# A Minibinder on RuvC: Pairing with a Strand beside a Charged Helix

The surface covered here has three parts: an exposed strand whose backbone can pair with a strand of the binder, a neighbouring helix rich in charged side chains, and a loop at the far end that mixes charge with greasy residues. It belongs to the crossover junction endodeoxyribonuclease RuvC, an enzyme that cuts Holliday junctions during DNA recombination. The binder is a minibinder of 64 residues.

Target sequence: MNRTRPPLTVVGLDPGLANLGLGAVREVGRAVTLLGAKLVRTSPSAEQSARLETLYREVSRFFALYEPDVLALEGQYFHRQREVAFKVGQACGVCLLAAQEHGLEVVEYGPMQVKQALVGTGRASKAQVGYMVRATLGLKETPESHHVADALALALTHLSARQFQLLR

Starting binder sequence: DDDDDDEIEARLRRALASMSDDPGVVSEVVLPGPDGRLLPFTFDQPITEAAFERQLARVRRRRR

The predicted pose of the binder on its target:
């Protein structure tokens, strides 16, 4: 009976230059709770380097606040849309730098991995993923921002993957 | 109730103490509330004590 998973704090991150979502969750035993979340919006009229500096600072401070063990980042499907992928890649870069400076383990998940982990099928809808985020965290509502919801989904995906890893 | 409000205020102050103060940035902080609710707070940066108090008062009134 001493096979419970050790406590783990995970931050999920939905990167983007204009909108960046962050969500912190913690698993203790079987309980998974929301610690906090954030959406950072930067102005498209601001200089790109200033926007990136803002994202770096906000992400680094979010890590300092919640002291996660793991960053769960959306990864492999960013690159399909070249214009969006470029700006998302820049945002990812500053997030990875912040994670390195905080000594975080970084794990990347694609959209189908998130759907499979949370709903049980890679063909799940966004609404089904949102429902599972709400249900898993014991919430009466989903976050208004889909960026925050996606960030939380990434964090919860990691907790699900961790469960299978520990069973091995 | 009043103990929950004090805890929410303390959590919000900790979250804001770690935020940057870059002008023109909008931050939405979401904290867990009682009974599975979400408590969203929206700030234009830099965050003033007056803006903080307005957001906190808004959340307290909605719960009352």
């Amino acid at each position: 009976m001493n096979r419970t998973r050790p406590p783990l704090t995970v931050v999920g991150l939905d990167p983007g230059l204009a909108n960046l979502g962050l969500g912190a969750v913690r698993e203790v035993g079987r309980a998974v709770t929301l610690l906090g979340a954030k959406l950072v919006r930067t102005s498209p009229s601001a200089e790109q380097s200033a926007r990136l500096e803002t994202l770096y600072r906000e992400v680094s401070r979010f890590f300092a606040l919640y002291e996660p063990d793991v960053l769960a980042l959306e990864g492999q499907y960013f690159h399909r849309q070249r214009e969006v992928a470029f700006k998302v890649g820049q945002a990812c870069g500053v997030c990875l730098l912040a994670a390195q400076e905080h000594g975080l383990e970084v794990v990347e998940y694609g959209p189908m991995q998130v759907k499979q982990a949370l709903v049980g099928t890679g063909r799940a809808s966004k609404a089904q993923v949102g429902y599972m985020v709400r249900a898993t965290l014991g919430l009466k509502e989903t976050p208004e921002s889909h960026h925050v919801a996606d960030a939380l989904a990434l964090a919860l995906t990691h907790l699900s993957a961790r469960q299978f890893q520990l069973l091995r | 109730d009043d103990d929950d409000d004090d805890e929410i205020e303390a959590r919000l102050r900790r979250a804001l103490a770690s935020m940057s103060d870059d002008p023109g940035v909008v931050s939405e902080v979401v904290l867990p509330g009682p009974d599975g609710r979400l408590l969203p707070f929206t700030f234009d940066q830099p965050i003033t004590e007056a803006a903080f108090e307005r957001q906190l008062a808004r959340v307290r009134r909605r719960r009352r």

On the target, the strand runs from L34 to R41, the helix supplies T54, R57, E58, R61 and L65, and the loop spans G138 to P143. In the starting design, binder residues V26, E28 and V30 pair backbone to backbone with target R41, L39 and A37. Binder S18 to D22, at the end of the first helix and in the loop after it, face the target's helix. Binder D35 to L38 face the target's loop.

Everything below is computed, not measured: a structure prediction model judges each interface, and no assay has tested any of it. Each mutant is compared with the reference, the best design so far. When a mutant ranks better, it becomes the new reference.

## 1. M19L + V25T

This mutant changes the loop residue M19 to leucine and the first-strand residue V25 to threonine. It ranks worse than the reference, which stays as it is. Yet the contacts look sound: L19 keeps its backbone H-bond to target R61 and adds packing on K38, while T25 still packs on T54, as V25 did. Nothing in these contacts explains the lower rank.

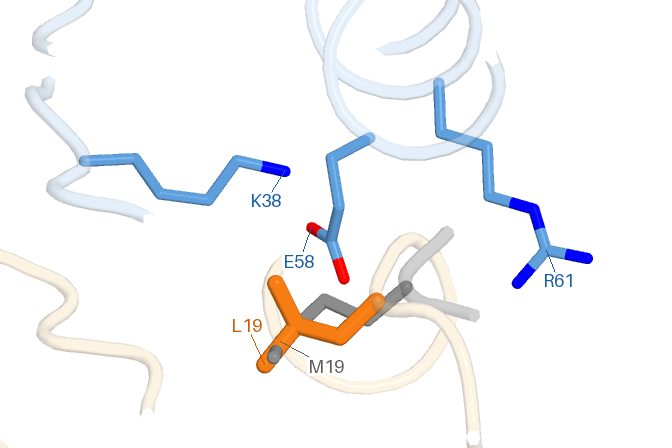
M19L, with the old side chain in gray, the new one in orange and target residues K38, E58 and R61 in blue. Here and below, any dashes link polar atoms that lie close in one sampled model; the text counts only contacts that most of the models share.

## 2. M19L + V30F

M19L returns, now with V30F in the middle of the first strand. The pair is predicted to be strongly damaging, and the reference is kept. V30 pairs with the backbone of target A37 and packs against it, and M19 has its backbone H-bond to R61. For the mutant, the model offers no binding arrangement it trusts, so the new side chains cannot be read contact by contact.

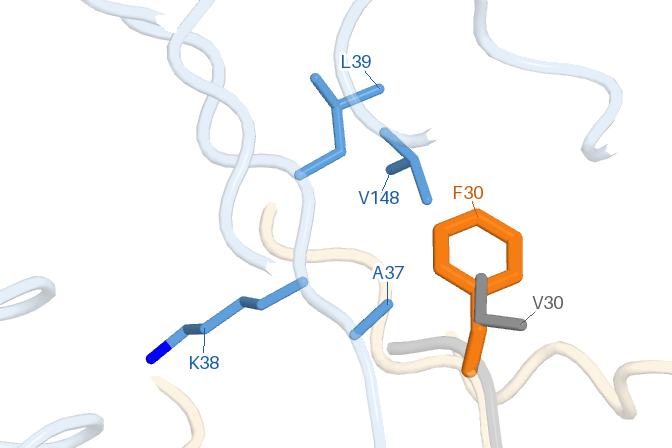
V30F, with target residues A37, K38, L39 and V148.

## 3. M19L + V30F + G33A

The same two changes are joined by G33A, near the end of the first strand. The mutant ranks worse, and the reference stands. F30 keeps its pairing with A37 and reaches K38 and V148 as well, and D35 gains a salt bridge with K140. Position 33 has no lasting contact before or after. Against the target's helix, however, L19 is left with only a marginal touch on R61, S18 loses its packing there, and S20 and D22 lose H-bonds to E58 and T54. The weaker hold on the helix may outweigh what the larger phenylalanine gains, though no single change can be blamed.

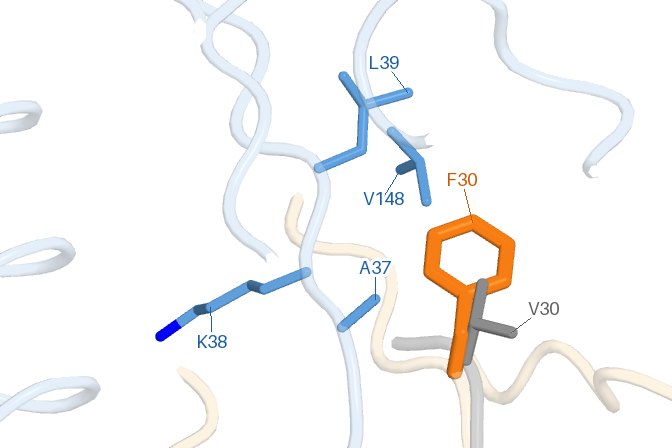
V30F in the company of M19L and G33A, with target residues A37, K38, L39 and V148.

## 4. M19L + V26T + V30F

Here V26T, at a strand position paired with target R41, accompanies M19L and V30F. The combination is predicted to be severely damaging; the reference does not change. V26 both pairs with R41 through its backbone and packs on it, but the mutant's pose is too uncertain to show whether T26 does the same. The three changes cannot be separated.

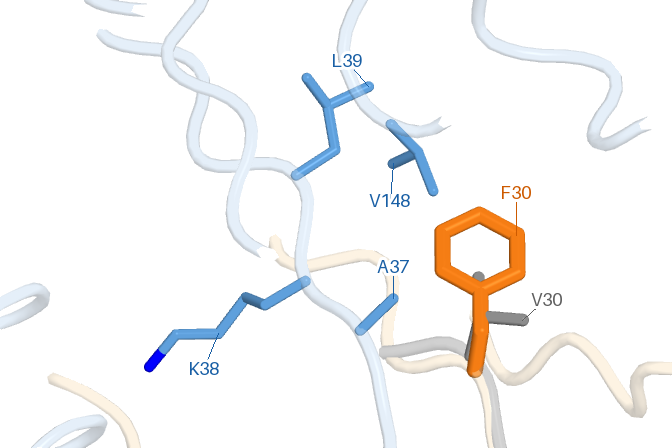
V30F in the company of M19L and V26T, with target residues A37, K38, L39 and V148.

## 5. V25T + S27V

Both changes lie on the first strand: V25 becomes threonine and S27 becomes valine. The mutant ranks better and becomes the new reference, carrying T25 and V27 forward. T25 makes only light contact, with V40, R41, T42 and T54. V27 now packs on K38, where S27 had merely grazed L39 and E58. The gain comes despite lost backbone H-bonds from M19 to R61 and S20 to E58, and a lost salt bridge between D22 and R57. Valine's greasier surface against the carbon chain of K38 is a plausible reason, but the two changes were made together.

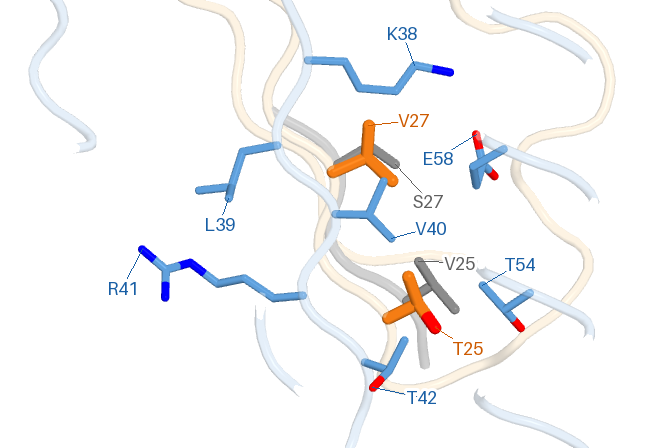
V25T and S27V, with target residues K38, L39, V40, R41, T42, T54 and E58.

## 6. M19L + V26T + R37S

On the new reference, M19 becomes leucine, V26 threonine and R37, on the second strand, serine. This mutant is predicted to be advantageous, so L19, T26 and S37 join the reference. L19 exchanges M19's packing on E58 for packing on K38 and a backbone H-bond to R61. T26 keeps both the pairing with R41 and the packing on it. S37, like R37, has only fleeting contact with the target's loop. Nearby, S20 packs on R57 and H-bonds E58 through both backbone and side chain. The fuller contact with the target's helix probably helps, but credit belongs to the set.

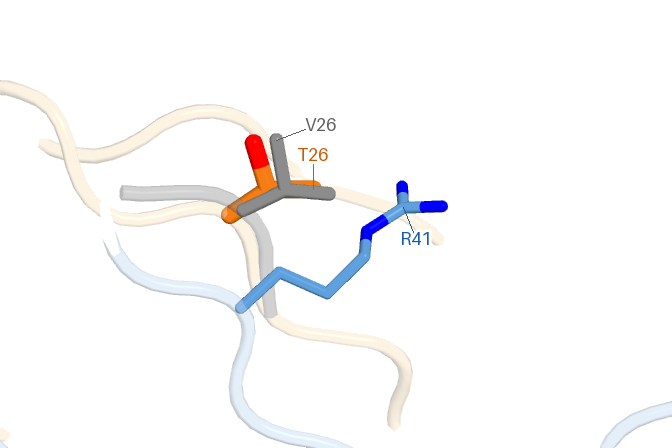
V26T, with target residue R41.

## 7. V30F + P34R

V30F is tried on this reference with P34R, in the turn between the strands. The mutant ranks far worse, and the reference is retained. F30 holds its pairing with A37 and adds V148, while R34 touches the target no more steadily than P34 did. G24 gains a backbone pairing with S43, but L19 loses both K38 and R61, and S20 no longer packs on R57. Those losses fit a poorer interface, but their cause is not clear from the contacts.

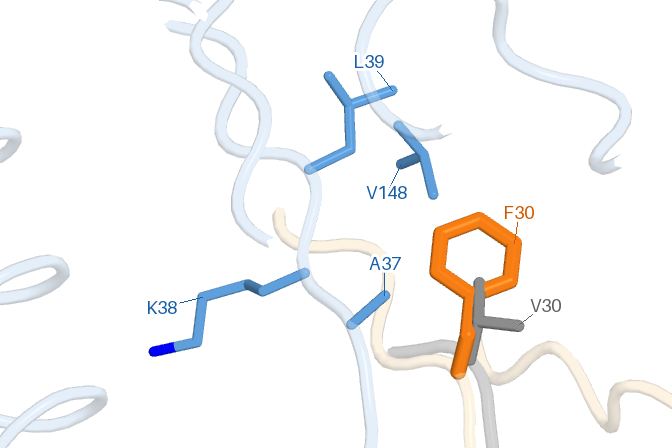
V30F in the company of P34R, with target residues A37, K38, L39 and V148.

## 8. D21N + V30F + G33A

D21N removes a charge in the loop facing the target's helix; V30F and G33A accompany it. The mutant ranks worse and is not carried forward. N21 brushes E58 just as D21 did, and position 33 remains out of contact. F30 again keeps A37 and gains V148. Meanwhile L19 gives up its H-bond to R61, and L38 trades its contacts with E141 for packing on L34. The lost polar contacts may account for the drop.

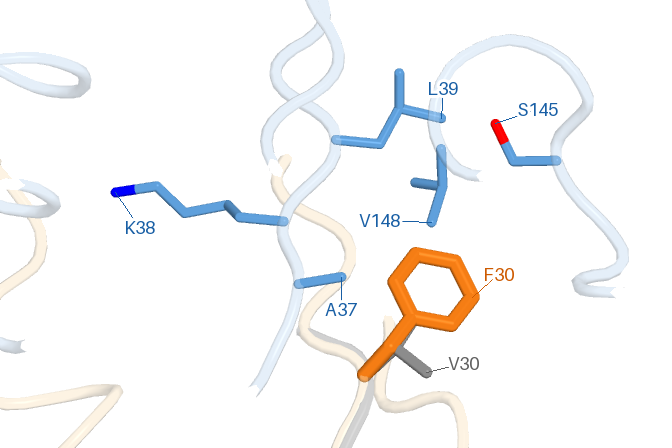
V30F in the company of D21N and G33A, with target residues A37, K38, L39, S145 and V148.

## 9. V30F + E53Q + R62K

V30F now comes with two changes in the binder's second helix, E53Q and R62K. The result ranks worse, leaving the reference in place. Neither helix position contacts the target in either version. F30 packs on A37, K38 and V148, and E28 forms a salt bridge with R41. L38 also gains packing on L34. On the other side, L19 loses K38 and R61, and S20 loses an H-bond to E58. The strand's gains seem not to compensate for the loop's losses.

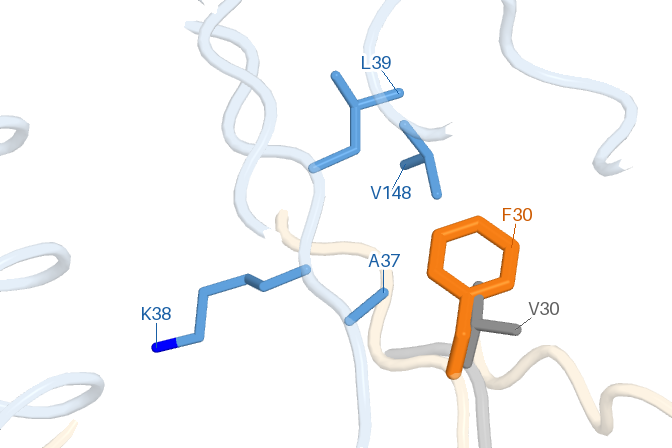
V30F in the company of E53Q and R62K, with target residues A37, K38, L39 and V148.

## 10. A17L + D35E

A17L enlarges a side chain in the first helix, and D35E lengthens an acid in the turn between the strands. Together they are predicted to be damaging, and the reference holds. A17's slight touch on R61 disappears with L17. E35 retains the salt bridge with K140 but not D35's packing on it, and S20 loses its packing on R57. Both acids carry the same charge, so the difference at position 35 may be one of size and fit.

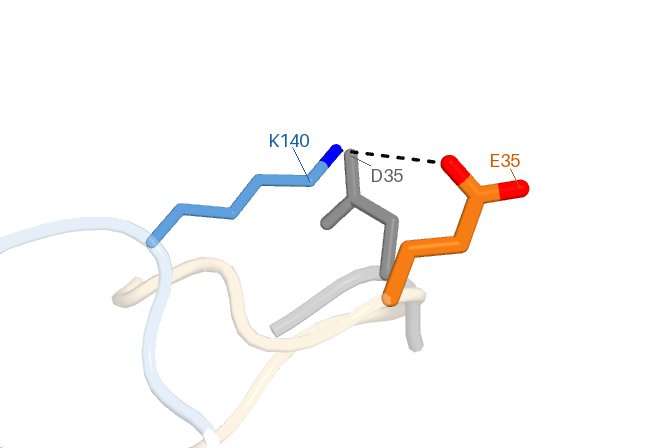
D35E, with target residue K140.

## 11. D22E + P32M

D22E lengthens another acid, this one facing the target's helix, and P32M replaces a proline on the first strand. The mutant ranks far worse, so neither change is kept. In the reference, D22 H-bonds and packs on T54 and forms a salt bridge with R57, while P32 packs on L34 and L35. The model cannot place the mutant reliably. Since glutamate keeps the negative charge, loss of charge cannot be the explanation at position 22.

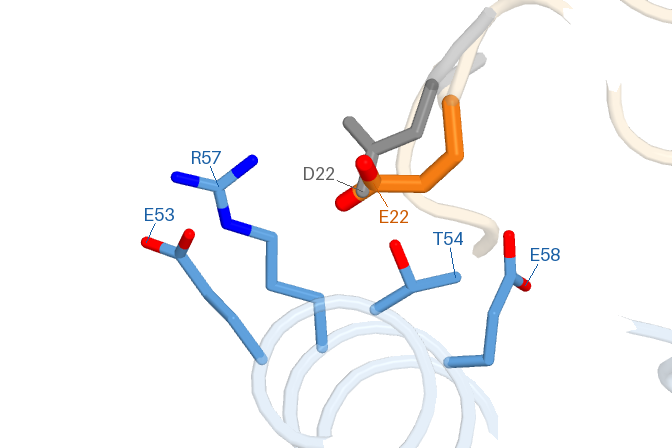
D22E, with the variant laid onto the earlier design's pose and target residues E53, T54, R57 and E58.

## 12. L19M + E28Q + G36A

This mutant returns position 19 to methionine, neutralizes E28 on the first strand and adds a methyl group at G36 on the second. It ranks about level with the reference, which is kept. M19 loses L19's contacts with K38 and R61. Q28 preserves the pairing with L39 and removes a negative charge that sat close to target E144. A36 keeps its pairing with K140 and packs on L139, while D35 swaps its salt bridge with K140 for a backbone H-bond. Relief of like-charge repulsion may offset some losses.

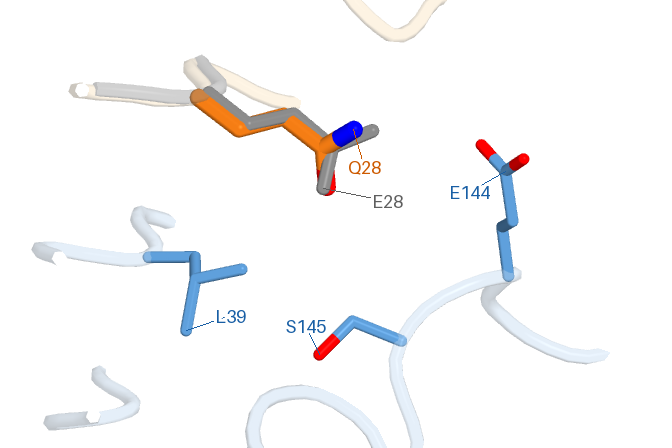
E28Q, with target residues L39, E144 and S145.

## 13. L16V + V30F

L16V trims a residue in the first helix, and V30F enlarges the strand residue beside A37. The pair ranks better, so V16 and F30 enter the reference. Position 16 has no steady contact with the target before or after. F30 keeps the pairing with A37 and packs on V148 too, while E28 gains a salt bridge with R41. L38 loses its contacts with L139 and E141. The larger aromatic surface against V148 may contribute, but the same contact appeared in lower-ranked mutants, so it cannot be the whole reason.

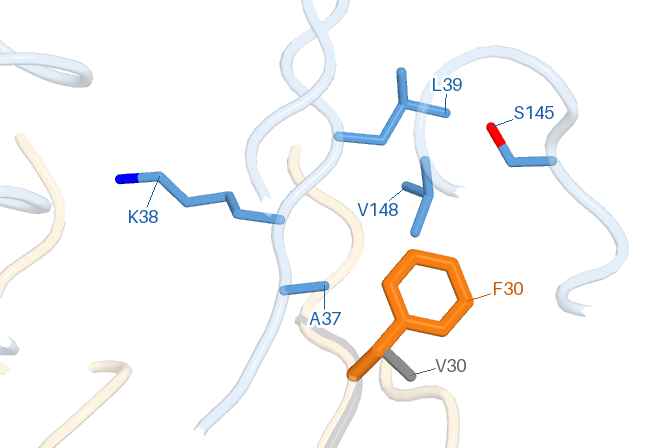
V30F in the company of L16V, with target residues A37, K38, L39, S145 and V148.

## 14. S18F + V27R + L38D

Three contact residues change at once: S18 to phenylalanine, V27 to arginine and L38 to aspartate. The mutant is predicted to be highly damaging, and the reference remains. There, S18 packs on L65, V27 on K38 and L38 on P143; the mutant yields no dependable pose to compare. Arginine would place a positive charge near K38, also positive, which is one likely problem among the three changes.

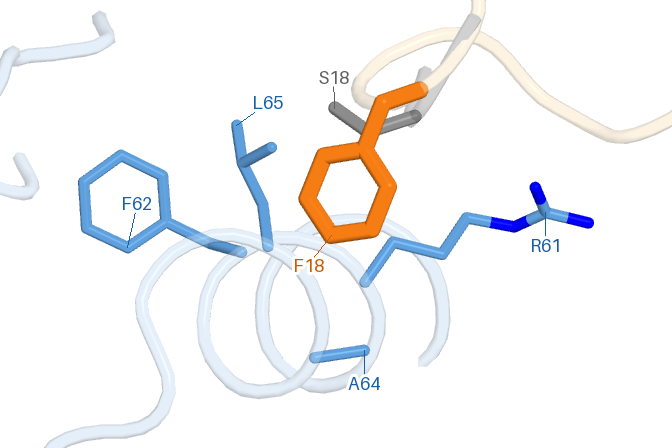
S18F, with the variant laid onto the earlier design's pose and target residues R61, F62, A64 and L65.

## 15. D22W + L31A + T42K

D22W replaces the acid facing the target's helix, L31A shrinks a first-strand residue, and T42K adds a charge to the second strand. This mutant ranks far below the reference, which does not move. D22 has its H-bond to T54 and salt bridge with R57; L31 and T42 make only glancing contacts. The mutant's predicted placement is unreliable. Tryptophan cannot supply the negative charge that pairs with R57, a probable part of the loss.

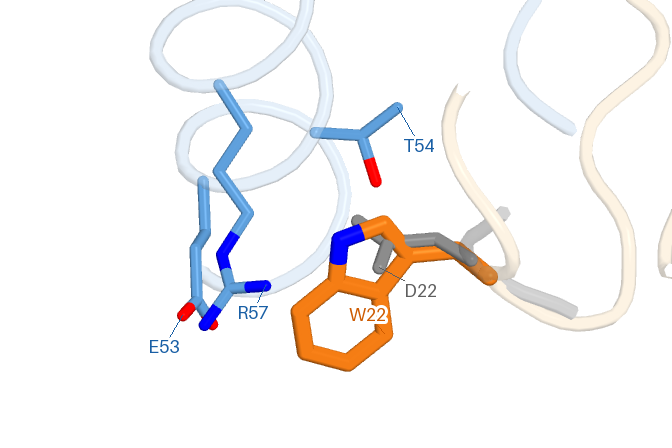
D22W, with target residues E53, T54 and R57.

## 16. D21N + D44E

D21N, in the first loop, is paired with D44E on the second strand. The two are predicted to be tolerated, with a rank about equal to the reference's, and are not adopted. N21 grazes E58 as D21 does, and position 44 has no steady contact with either acid. With so little touching the target, a near-neutral outcome is unsurprising.

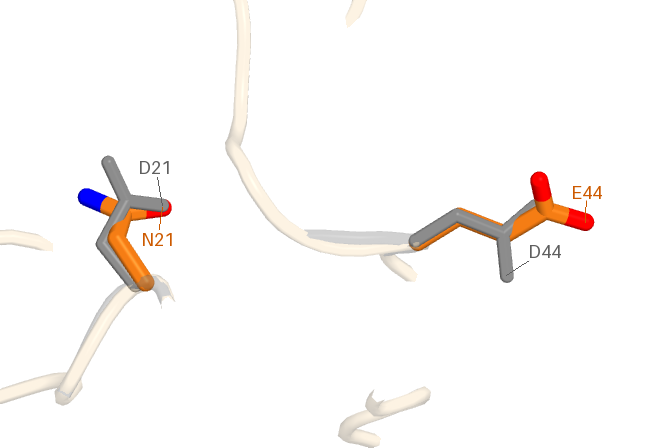
D21N and D44E, with no target residue close enough to be drawn.

## 17. L19F + P32E

L19F puts an aromatic ring in the first loop, and P32E puts a charge at the end of the first strand. The mutant ranks far worse and is set aside. F19 still packs on K38. E32 still packs on L34, and its side chain also H-bonds that residue's backbone. Elsewhere, S18 loses L65 and S20 loses its packing on E58. A charged group beside greasy L34 may be unfavourable despite the added H-bond.

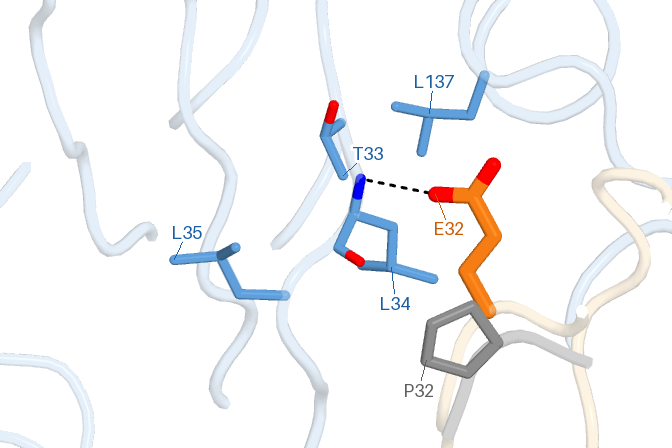
P32E, with target residues T33, L34, L35 and L137.

## 18. S20H + D35E

S20H enlarges the loop residue facing E58, and D35E appears again. The pair is predicted to be very damaging, so the reference survives unchanged. H20 H-bonds R57 and packs on R57 and R61, but gives up S20's packing on E58 and both its H-bonds there. E35 keeps the salt bridge with K140 without the packing. L38 gains L34, while S18 loses L65. The bulkier histidine may not fit where small serine reached E58.

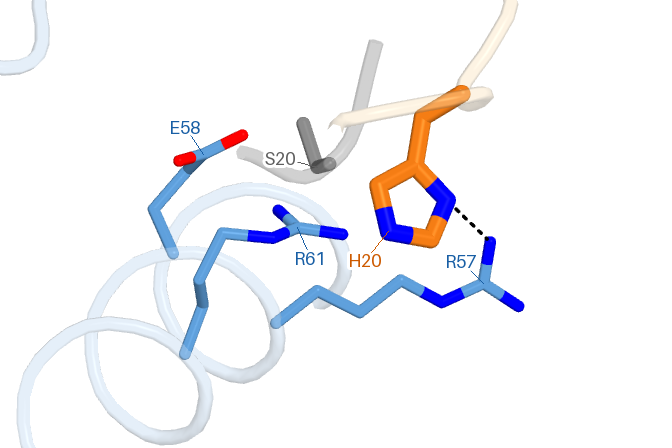
S20H, with the old binder laid onto the new pose and target residues R57, E58 and R61.

## The final design

The best design overall is the reference set by L16V + V30F. It carries L16V, M19L, V25T, V26T, S27V, V30F and R37S, and ranks far better than the start, with a confidently predicted interface.

Final binder sequence: DDDDDDEIEARLRRAVASLSDDPGTTVEVFLPGPDGSLLPFTFDQPITEAAFERQLARVRRRRR

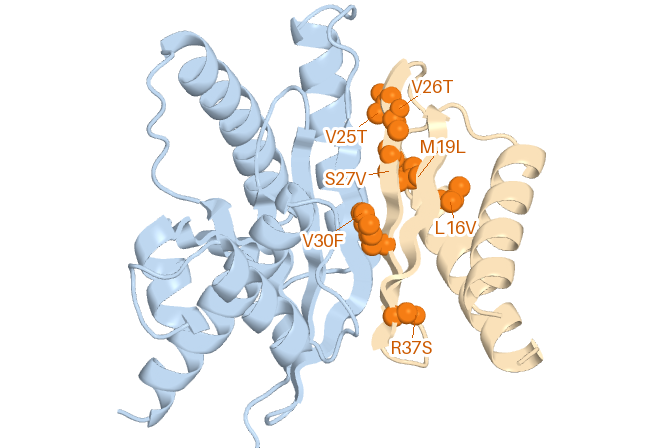
The whole final complex, with the target in pale blue, the binder in pale orange and the side chains that differ from the start as orange spheres.

## What this target wants from a binder

The predictions favor a first strand that pairs with target A37, L39 and R41 through binder positions 30, 28 and 26. Position 27 suits a small greasy side chain over K38; arginine there came only in a strongly damaging trio. Threonine is acceptable at 25 and 26, though each also appeared in lower-ranked mutants. Phenylalanine at 30 can reach V148, but it succeeded in only one setting, so it is best judged together with its neighbours. Glutamate at 28 can pair with R41, yet glutamine was tolerated alongside other changes.

Facing the target's helix, the predictions favor keeping serine at 20 for E58 and aspartate at 22 for T54 and R57. Glutamate and tryptophan at 22 both belonged to far worse mutants. Leucine at 19 is a reasonable choice rather than a firm rule, since methionine did about as well in one combination.

At the far end, aspartate at 35 looks better than glutamate, which kept the salt bridge with K140 but lost packing in both mutants that had it. Proline at 32 suits L34, and both replacements tried there came in strongly damaging pairs. Leucine at 38 is worth keeping against P143, although its one replacement was never tested alone.

Avoid positive charge facing K38, bulk at position 20 and loss of the acid at 22. Above all, be wary of judging a change by its own new contacts: several mutants gained packing on the strand while losing their hold on the helix, and ranked lower.